# Nanobody substitutions against an Opitutae HTH araC/xylS-type domain-containing protein

The target is an HTH araC/xylS-type domain-containing protein from an Opitutae bacterium.

Target sequence: MVGIIGTVRPYGDGELKWERDDEIGRAVSFIRKNFRKELAIADLIKVSRLNHRKLHRGFVELFGVAPMQFITRTRIEAACDDLLTTSKKLSDIAKENGFYDQSSFTQHFRRQMGITPLKYRKQKGFNYLNYFI

Starting nanobody, numbered sequentially along the chain: QVQLQESGGGLVQAGGSLRLSCAASRSTGFLWRWNWYRQPPGMQRELVATINFLGITNYADSVKGRFTISRDRARNTVYLQMNSLKPEDTGVYYCNAENLGAGDSGAQSYWGQGTQVTVSS

Structure prediction before any mutation:
């Protein structure tokens, strides 16, 4: 495994928490708490005490994505949970997960997932057996 | 390629507990998301629990407060602790791991073969 996991310190029991106490760890913690709200790179710079270049490099080195991409992925993952575990309207899911509107949500979701949010909801509940068999 | 193997299923009386395990054949990386699904007899598979790469968990309403998903990254294993089991929890439980953006490769999704859970009244 190419050193992708070097920043995570696993423990032997229970739920693992994020273990970094450094500048990037502060940014990740801030994203975890705030991704559903409006969130700017300036906020991450402030809490991490890194400049834009160091923040960007840190995220790319640790996660393979830029900070804004990390935020978007976090929002998409929360939306996936809502899509599969609730019957909420797509417009409500978009708004509750920090997207400007349903159109923006659908565009970002398609870019990351390769399918629309509606199709994702339907496939996980309807067509998932085709991937097993 | 990642292979997933569930274990820990079996027969248990209502009110009892089981702990399911899902072992991955190799390390899956930081950004992977893990899910437990179940398929009750004669019904479609449904999502039960999820844990994302940040450790944020979510549960189906029918299992909230009774089931707990957790992850041990060192052992490449995800668990589902199932307490206060009911006959309605009967079904085949499947582990699923997703990589939602491994660079330009697109999403990857892997499934286990399933483990039977039977809850008798």
């Amino acid at each position: 495994m190419v050193g992708i996991i070097g920043t995570v310190r696993p423990y032997g029991d229970g739920e693992l928490k994020w273990e970094r106490d450094d500048e990037i760890g502060r940014a990740v913690s801030f994203i975890r708490k705030n991704f559903r709200k409006e969130l700017a790179i300036a906020d991450l710079i402030k809490v991490s005490r890194l400049n834009h270049r160091k923040l960007h490099r840190g995220f790319v080195e640790l996660f393979g994505v830029a900070p804004m991409q990390f935020i978007t992925r976090t929002r998409i993952e929360a939306a996936c949970d809502d899509l599969l575990t609730t019957s909420k309207k797509l417009s409500d899911i978009a708004k509750e997960n920090g997207f400007y509107d349903q159109s923006s949500f659908t565009q970002h979701f398609r870019r990351q997932m390769g399918i629309t949010p509606l199709k994702y909801r339907k496939q996980k509940g309807f067509n998932y057996l085709n991937y097993f068999i | 390629q990642v292979q997933l193997q569930e274990s820990g299923g079996g027969l248990v009386q209502a009110g009892g507990s089981l702990r399911l395990s899902c072992a991955a054949s190799r390390s899956t990386g930081f950004l992977w998301r893990w899910n437990w699904y179940r398929q009750p007899p004669g019904m479609q598979r449904e999502l039960v629990a999820t844990i994302n790469f940040l450790g944020i968990t979510n549960y189906a309403d029918s299992v909230k407060g009774r089931f707990t998903i957790s992850r041990d990254r060192a052992r490449n294993t995800v668990y589902l602790q199932m307490n206060s089991l009911k006959p309605e929890d009967t079904g085949v439980y499947y582990c699923n791991a997703e990589n939602l953006g491994a660079g330009d490769s697109g999403a990857q999704s892997y499934w286990g073969q399933g483990t039977q859970v039977t809850v008798s009244s």

All structures and binding outcomes here come from computation, and none has been measured.

## Design 1: p.Asn52Asp/p.Leu100Phe

Relative to the starting nanobody, p.Asn52Asp/p.Leu100Phe is predicted to diminish binding. It adds a negative charge to CDR2 and an aromatic ring to CDR3. Neither sequence can be placed reliably on the target, so contacts offer no explanation. The starting nanobody remains the template, the best design so far, on which the next is built.

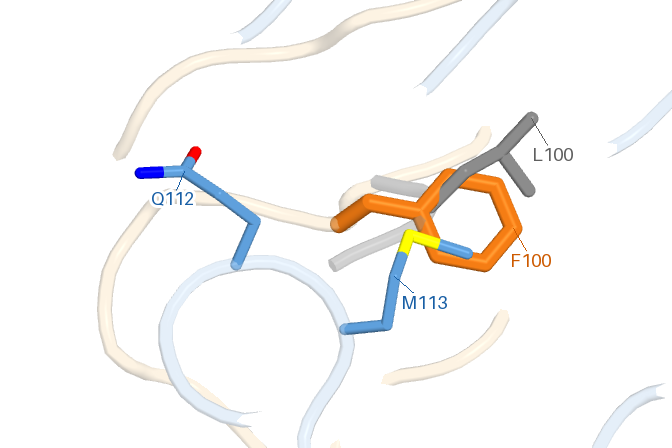
Close-up of p.Leu100Phe with the old binder laid onto the new pose: old side chain gray, new one orange, and target Gln112 and Met113 blue. In every panel, a dashed line is a polar contact in that particular model; a bond that most other predictions lack is treated as absent in the text.

## Design 2: p.Asn58Arg

The modelled interaction gets stronger with p.Asn58Arg. The binder now has a credible pose, in which Arg58 of CDR2 rests against target Thr85 and Phe126. Arginine's length may let it reach surface that asparagine cannot. This design becomes the template.

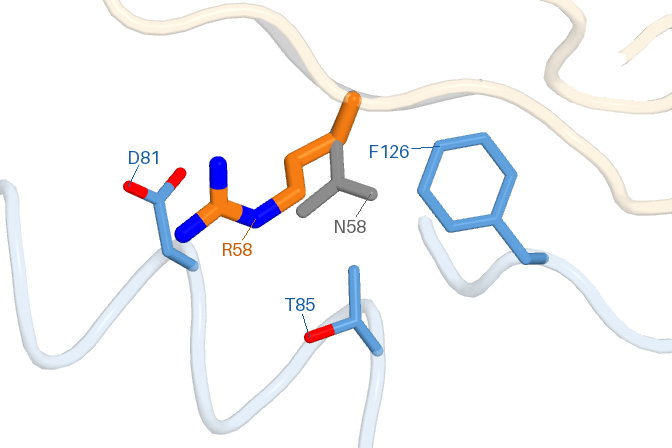
The p.Asn58Arg site with target Asp81, Thr85 and Phe126, the old binder overlaid on the new pose.

## Design 3: p.Ala107Leu/p.Ser109Asp

The CDR3 pair p.Ala107Leu/p.Ser109Asp is predicted to boost binding greatly. Leu107 keeps alanine's backbone-to-backbone hydrogen bond with target Met113, while its packing moves from Met113 to target Ile115, Tyr120 and Lys124. Ser109 only grazes that lysine, whereas Asp109 forms a salt bridge with it. The pose shifts, and binder Arg58 gains a salt bridge to target Asp82.

Greater nonpolar burial and charge pairing probably contribute, though their shares cannot be separated. Both substitutions join Arg58 in the template.

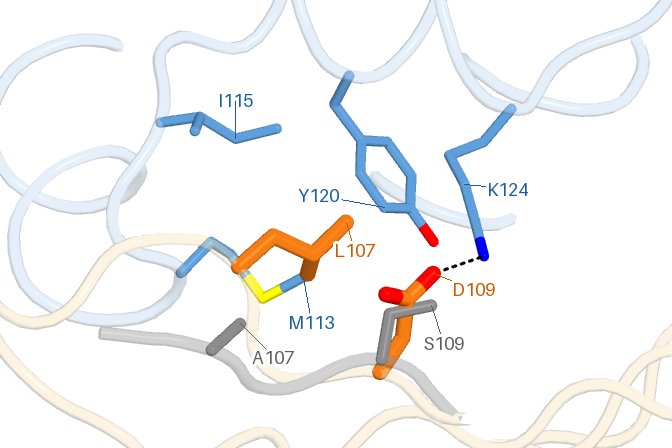
The p.Ala107Leu/p.Ser109Asp pair with target Met113, Ile115, Tyr120 and Lys124, the old binder overlaid on the new pose.

## Design 4: p.Leu31Val/p.Phe53Trp

The calculation strongly disfavors p.Leu31Val/p.Phe53Trp. In CDR1, Leu31 lies against target Val65 and Arg73, but the shorter valine makes no lasting contact. In CDR2, Trp53 retains phenylalanine's packing on target Phe70 and Glu77 and loses Arg73. The binder shifts, breaking its Arg58 salt bridge to target Asp82. Lost reach, added bulk or both could be responsible.

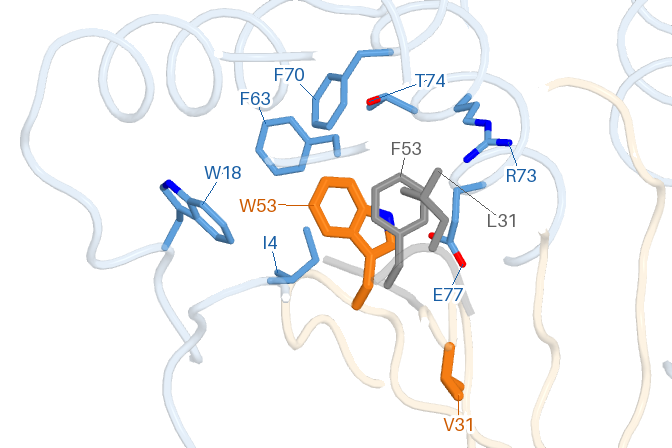
Close-up of p.Leu31Val/p.Phe53Trp among target residues including Phe70, Arg73 and Glu77.

## Design 5: p.Trp32Phe

With p.Trp32Phe, the modelled interaction gets much weaker. Neither ring at this CDR1 position holds a steady contact with the target, so the effect seems indirect. As the pose moves, the binder gains contacts with target Glu77, but its Arg33, Tyr37 and Arg58 lose target Leu84, Lys124 and Asp82, respectively. The template keeps Trp32.

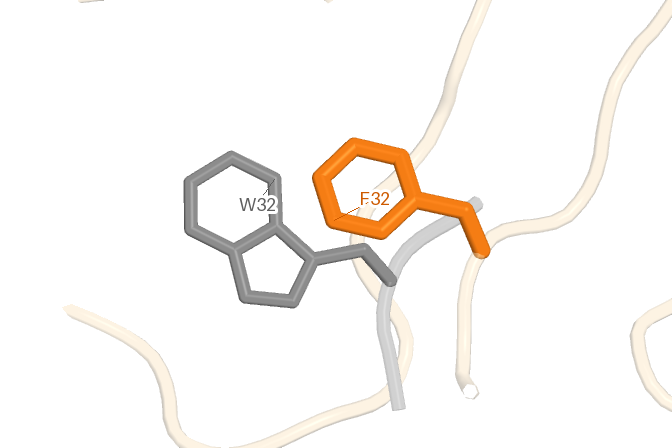
The p.Trp32Phe site, with no target residue near enough to draw.

## Design 6: p.Gly29Lys/p.Trp32Phe/p.Asp104Gly

The combination p.Gly29Lys/p.Trp32Phe/p.Asp104Gly is predicted to be harmful. Binder positions 29 and 104 lack stable target contacts before and after. Phe32 now settles against target Ile76, Glu77, Cys80 and Met113, yet in the shifted pose binder Leu31 leaves target Val65 and Arg73, and binder Phe30 trades target Trp18 for Gly64. These losses may outweigh the new packing.

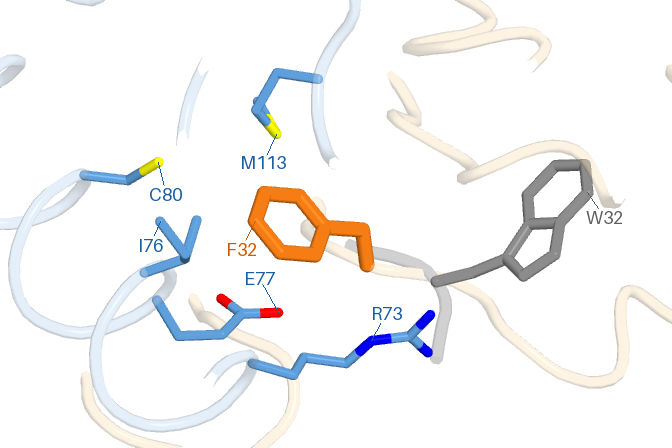
Close-up of p.Trp32Phe beside target Arg73, Ile76, Glu77, Cys80 and Met113.

## Design 7: p.Phe30Arg/p.Asp109Tyr

Predicted binding diminishes sharply with p.Phe30Arg/p.Asp109Tyr. The template's Phe30 sits among target Ile5, Trp18, Phe63 and Phe70, a hydrophobic patch poorly suited to a charged arginine. Tyrosine at binder position 109 lacks the charge that pairs with target Lys124. The variant has no reliable pose, so both explanations are inferred from the template alone.

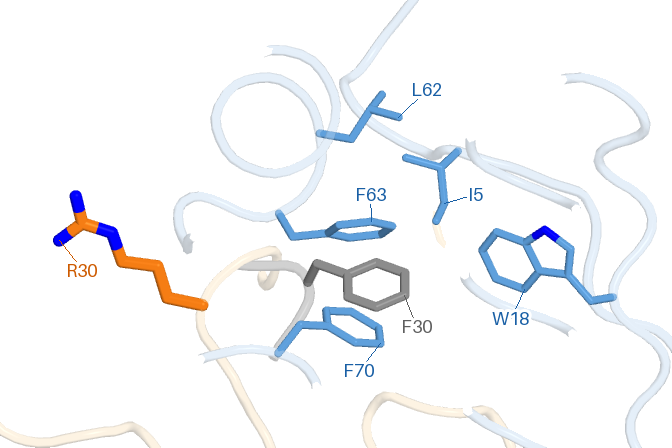
The p.Phe30Arg variant laid onto the earlier pose, with target Ile5, Trp18, Leu62, Phe63 and Phe70.

## Design 8: p.Leu54Ser/p.Arg58Gly/p.Leu100Pro

The modelled interaction is far weaker for p.Leu54Ser/p.Arg58Gly/p.Leu100Pro. Ser54 stays against target Phe70 and Thr74, replacing leucine's packing on target Arg32 with a backbone hydrogen bond. Gly58 gives up all of arginine's contacts with target Asp81, Asp82 and Thr85. Leu100 rests on target Glu77 and Met113, while proline merely brushes Gln112. The cost is plausibly shared among these losses of side-chain contact.

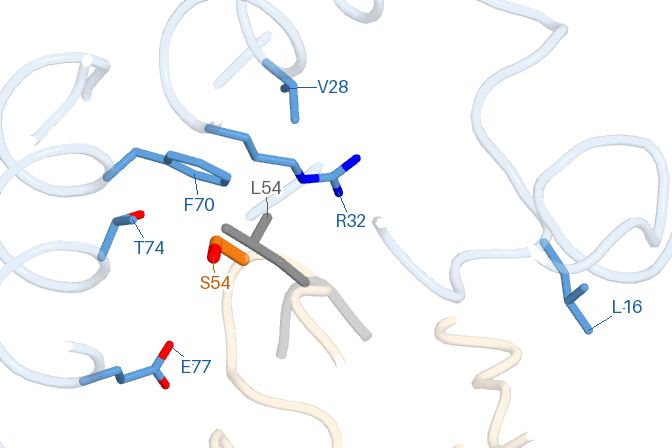
Close-up of p.Leu54Ser with target residues including Arg32, Phe70 and Thr74.

## Design 9: p.Gly55Ser/p.Arg58Lys/p.Leu107Gln

The set p.Gly55Ser/p.Arg58Lys/p.Leu107Gln is heavily disfavored by the calculation. Ser55 adds only a glancing contact with target Leu16. Lys58 keeps the positive charge and pairs with target Asp81, but lacks arginine's links to Asp82 and Thr85. Gln107 loses both leucine's packing and its backbone bond to target Met113. A polar amide probably suits that site poorly, although this design does not isolate it.

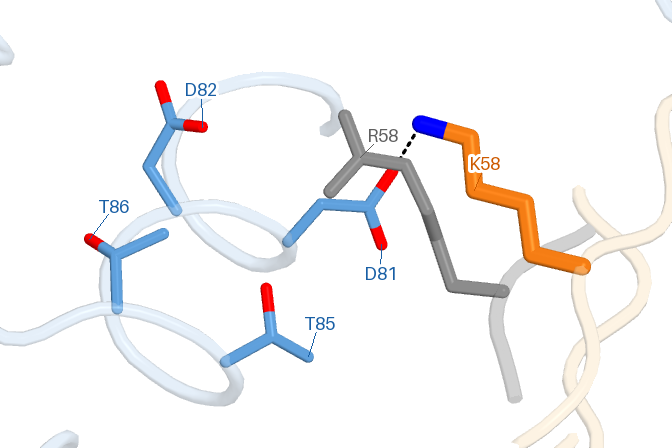
The p.Arg58Lys site with target Asp81, Asp82, Thr85 and Thr86.

## Design 10: p.Leu31Val/p.Leu107Met

Together, p.Leu31Val/p.Leu107Met are predicted to be very harmful. Val31 again lacks leucine's hold on target Val65 and Arg73. Met107 preserves the backbone bond to target Met113, but packs on that residue in place of Ile115, Tyr120 and Lys124, much as the original alanine does. This suggests that shape matters as well as hydrophobicity at one or both positions.

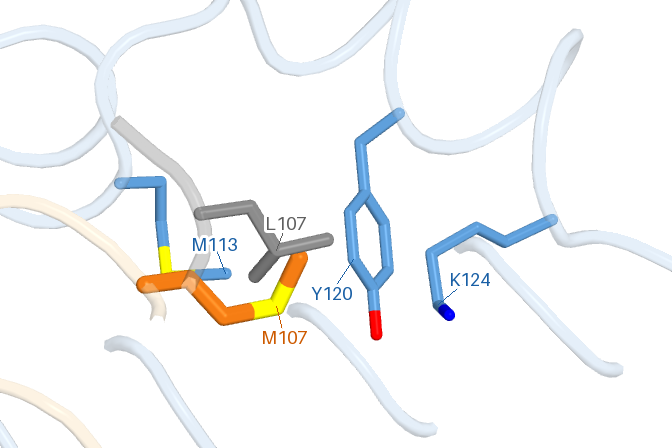
Close-up of p.Leu107Met with target Met113, Tyr120 and Lys124, the old binder overlaid on the new pose.

## Design 11: p.Leu54Pro/p.Leu100Asn/p.Asp109Tyr

A large drop in predicted binding follows p.Leu54Pro/p.Leu100Asn/p.Asp109Tyr, and no trustworthy pose emerges. Judging from the template, proline may distort CDR2 where Leu54 meets target Arg32, Phe70 and Thr74. Asn100 offers target Met113 less nonpolar surface, and Tyr109 cannot form the salt bridge to target Lys124.

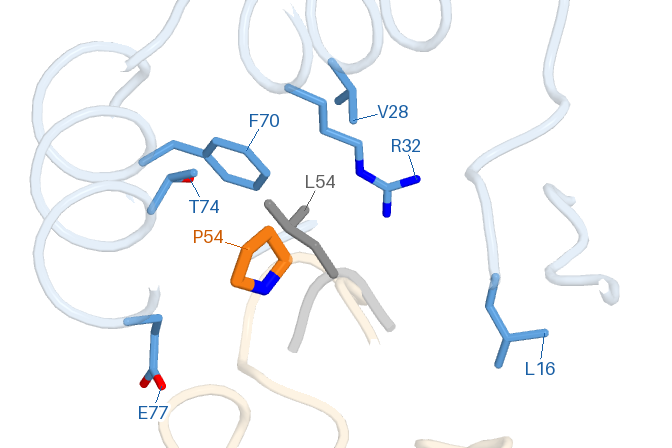
The p.Leu54Pro site among target residues including Val28, Arg32, Phe70 and Thr74.

## Design 12: p.Trp34Met

The single substitution p.Trp34Met makes the modelled interaction much weaker. Neither residue steadily touches the target, so the contacts do not explain the result. This position usually faces into the nanobody fold, where tryptophan may support the shape of CDR1.

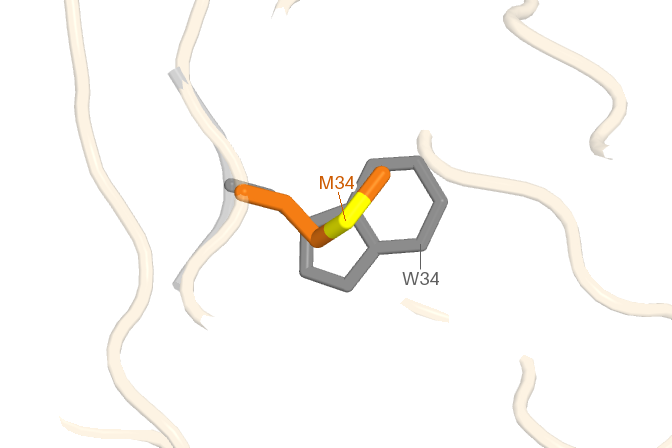
Close-up of p.Trp34Met, with no target residue within drawing range.

## Design 13: p.Ile56Trp

The calculation disfavors p.Ile56Trp. Ile56 in CDR2 only skims target Arg32 and Asp81, whereas tryptophan packs against target Phe35 and Ala78. The pose shifts, adding CDR3 contacts but separating binder Leu31 from target Val65. Accommodating the large ring may cost more than its packing returns.

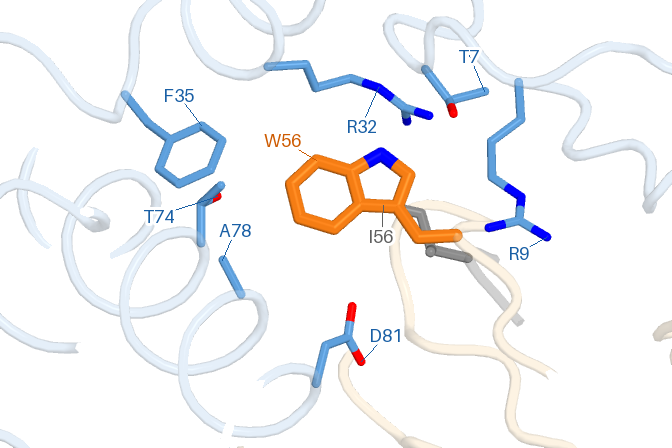
The p.Ile56Trp site with target residues including Arg32, Phe35, Ala78 and Asp81.

## Design 14: p.Asn35Trp/p.Leu54Trp/p.Gly101Glu

Binding is predicted to diminish with p.Asn35Trp/p.Leu54Trp/p.Gly101Glu. Trp35 firms up a marginal contact with target Leu84, Trp54 exchanges target Thr74 for Val28, and Glu101 makes a backbone hydrogen bond to target Arg73, which glycine hardly touches. Meanwhile the binder moves, and its Arg33 loses a salt bridge to target Asp81 and packing on Leu84. Local gains seem to be offset elsewhere.

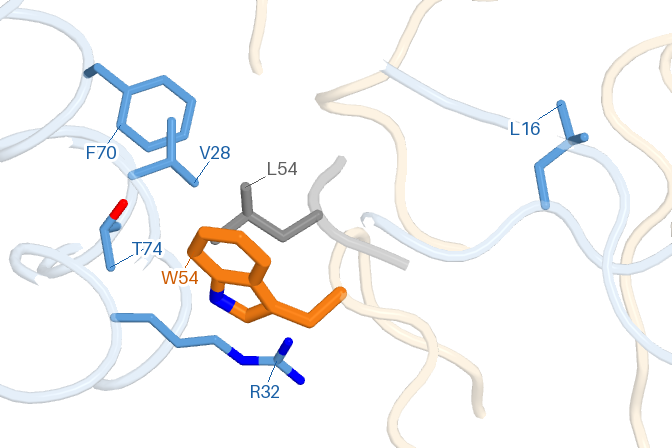
Close-up of p.Leu54Trp with target Leu16, Val28, Arg32, Phe70 and Thr74.

## Design 15: p.Leu31Pro

On its own, p.Leu31Pro is predicted to be harmful. Proline loses leucine's packing on target Val65 and Arg73, and the neighboring binder Phe30 slips off target Trp18. Valine also loses contact here, so leucine's reach probably matters in this template. Proline may additionally reshape the loop.

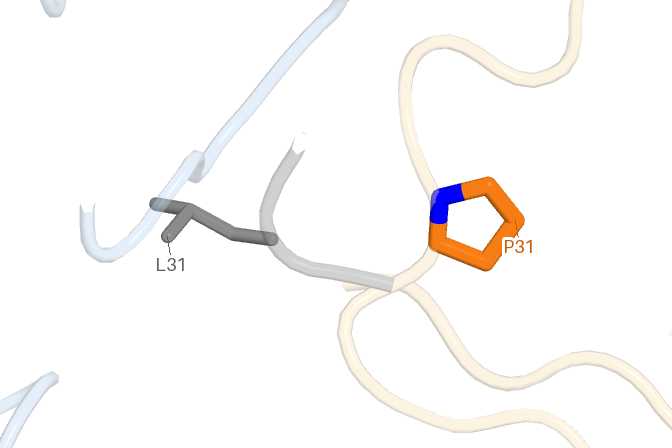
The p.Leu31Pro site, with the old binder overlaid on the new pose and no target residue close enough to show.

## Design 16: p.Leu31Val/p.Arg58Asn/p.Asp109Ser

The modelled interaction weakens greatly with p.Leu31Val/p.Arg58Asn/p.Asp109Ser, and the binder adopts a different pose. Val31 has no persistent contact, and Ser109 loses the salt bridge to target Lys124. Asn58 hydrogen-bonds to target Asp81 and touches Leu84, but lacks arginine's salt bridge to Asp82. Reverting positions 58 and 109 plausibly undoes earlier gains, though Val31 may share the blame.

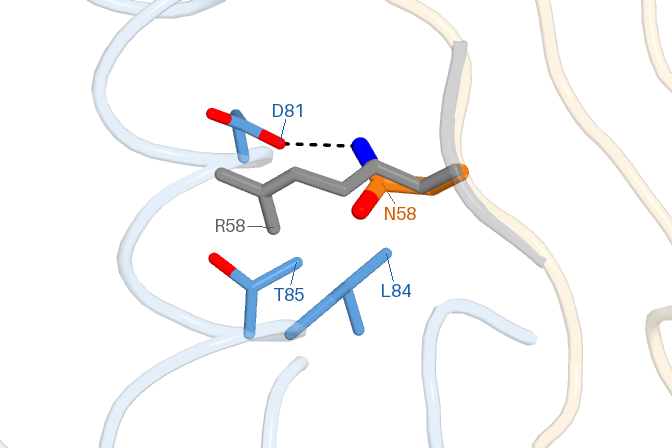
Close-up of p.Arg58Asn with target Asp81, Leu84 and Thr85, the old binder overlaid on the new pose.

## Design 17: p.Trp32Phe/p.Gly101Pro/p.Ala102Pro

The calculation favors p.Trp32Phe/p.Gly101Pro/p.Ala102Pro, which becomes the template. Where Trp32 has no steady contact, Phe32 nestles against target Ile76, Glu77, Cys80 and Met113. In place of faint contacts, Pro101 makes a backbone hydrogen bond to target Arg73 and Pro102 rests on target Gly64. The shifted binder gains contacts with target Glu77 through its Arg33 and Asn52, while its Phe30 and Leu31 give up packing.

Phe32 is disfavored alone, and makes the same contacts in the disfavored design 6, so its value appears to depend on context. The prolines may stiffen CDR3 in a compatible shape, but neither is tested separately.

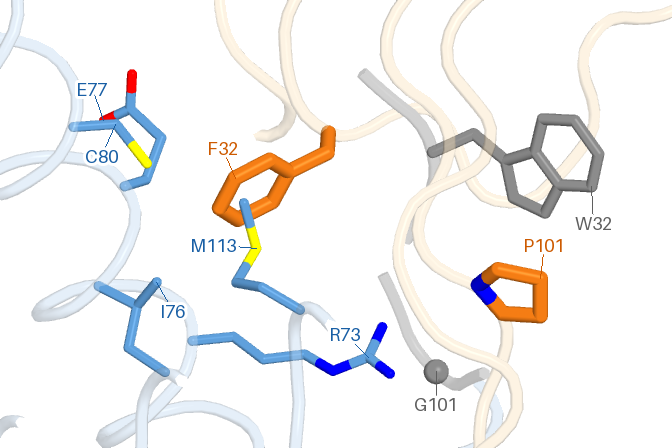
Close-up of p.Trp32Phe/p.Gly101Pro with target Arg73, Ile76, Glu77, Cys80 and Met113.

## The resulting nanobody

Design 17 is the best overall, with predicted binding far stronger than at the start and a confidently modelled interface. It carries p.Trp32Phe/p.Asn58Arg/p.Gly101Pro/p.Ala102Pro/p.Ala107Leu/p.Ser109Asp.

Final sequence: QVQLQESGGGLVQAGGSLRLSCAASRSTGFLFRWNWYRQPPGMQRELVATINFLGITRYADSVKGRFTISRDRARNTVYLQMNSLKPEDTGVYYCNAENLPPGDSGLQDYWGQGTQVTVSS

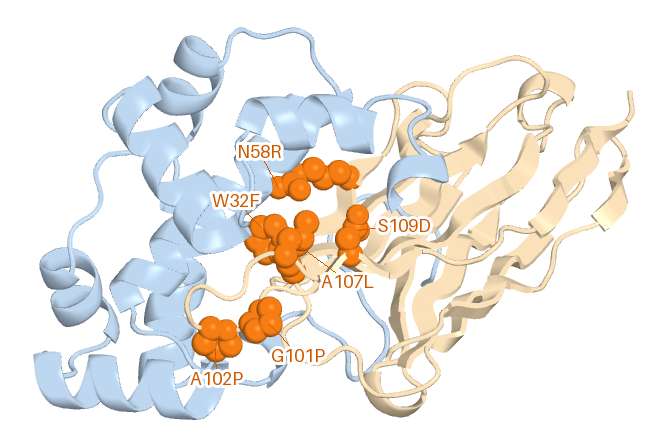
The whole final complex, with the target pale blue, the binder pale orange and side chains that differ from the start as orange spheres.

## What this target wants from a binder

The predictions favor complementary charges. In the final model, binder Arg33 and Arg58 pair with target Glu77 and Asp81. Acidic CDR3 residues meet the basic ones: binder Glu98 and Asp109 pair with target Lys124, and binder Asp104 with target Arg111.

They also favor well-fitted nonpolar side chains. Binder Phe53 and Leu54 cover target Phe70 and Thr74, and binder Leu100 lies on target Arg73 and Met113. Binder Leu107 packs against target Met113 and Tyr120 while bonding to the Met113 backbone. Binder Phe32 is favored in the company of Pro101 and Pro102.

The calculations argue against replacing binder Trp34, enlarging Ile56 to tryptophan, or introducing Phe32 alone. Every design that removes binder Arg58, Leu107 or Asp109 is strongly disfavored, though always alongside other substitutions. Designs that replace binder Phe30 or Leu31 also lose, even though neither carries the final interface. New contacts do not guarantee stronger predicted binding, so each must be weighed against what a shift in pose takes away.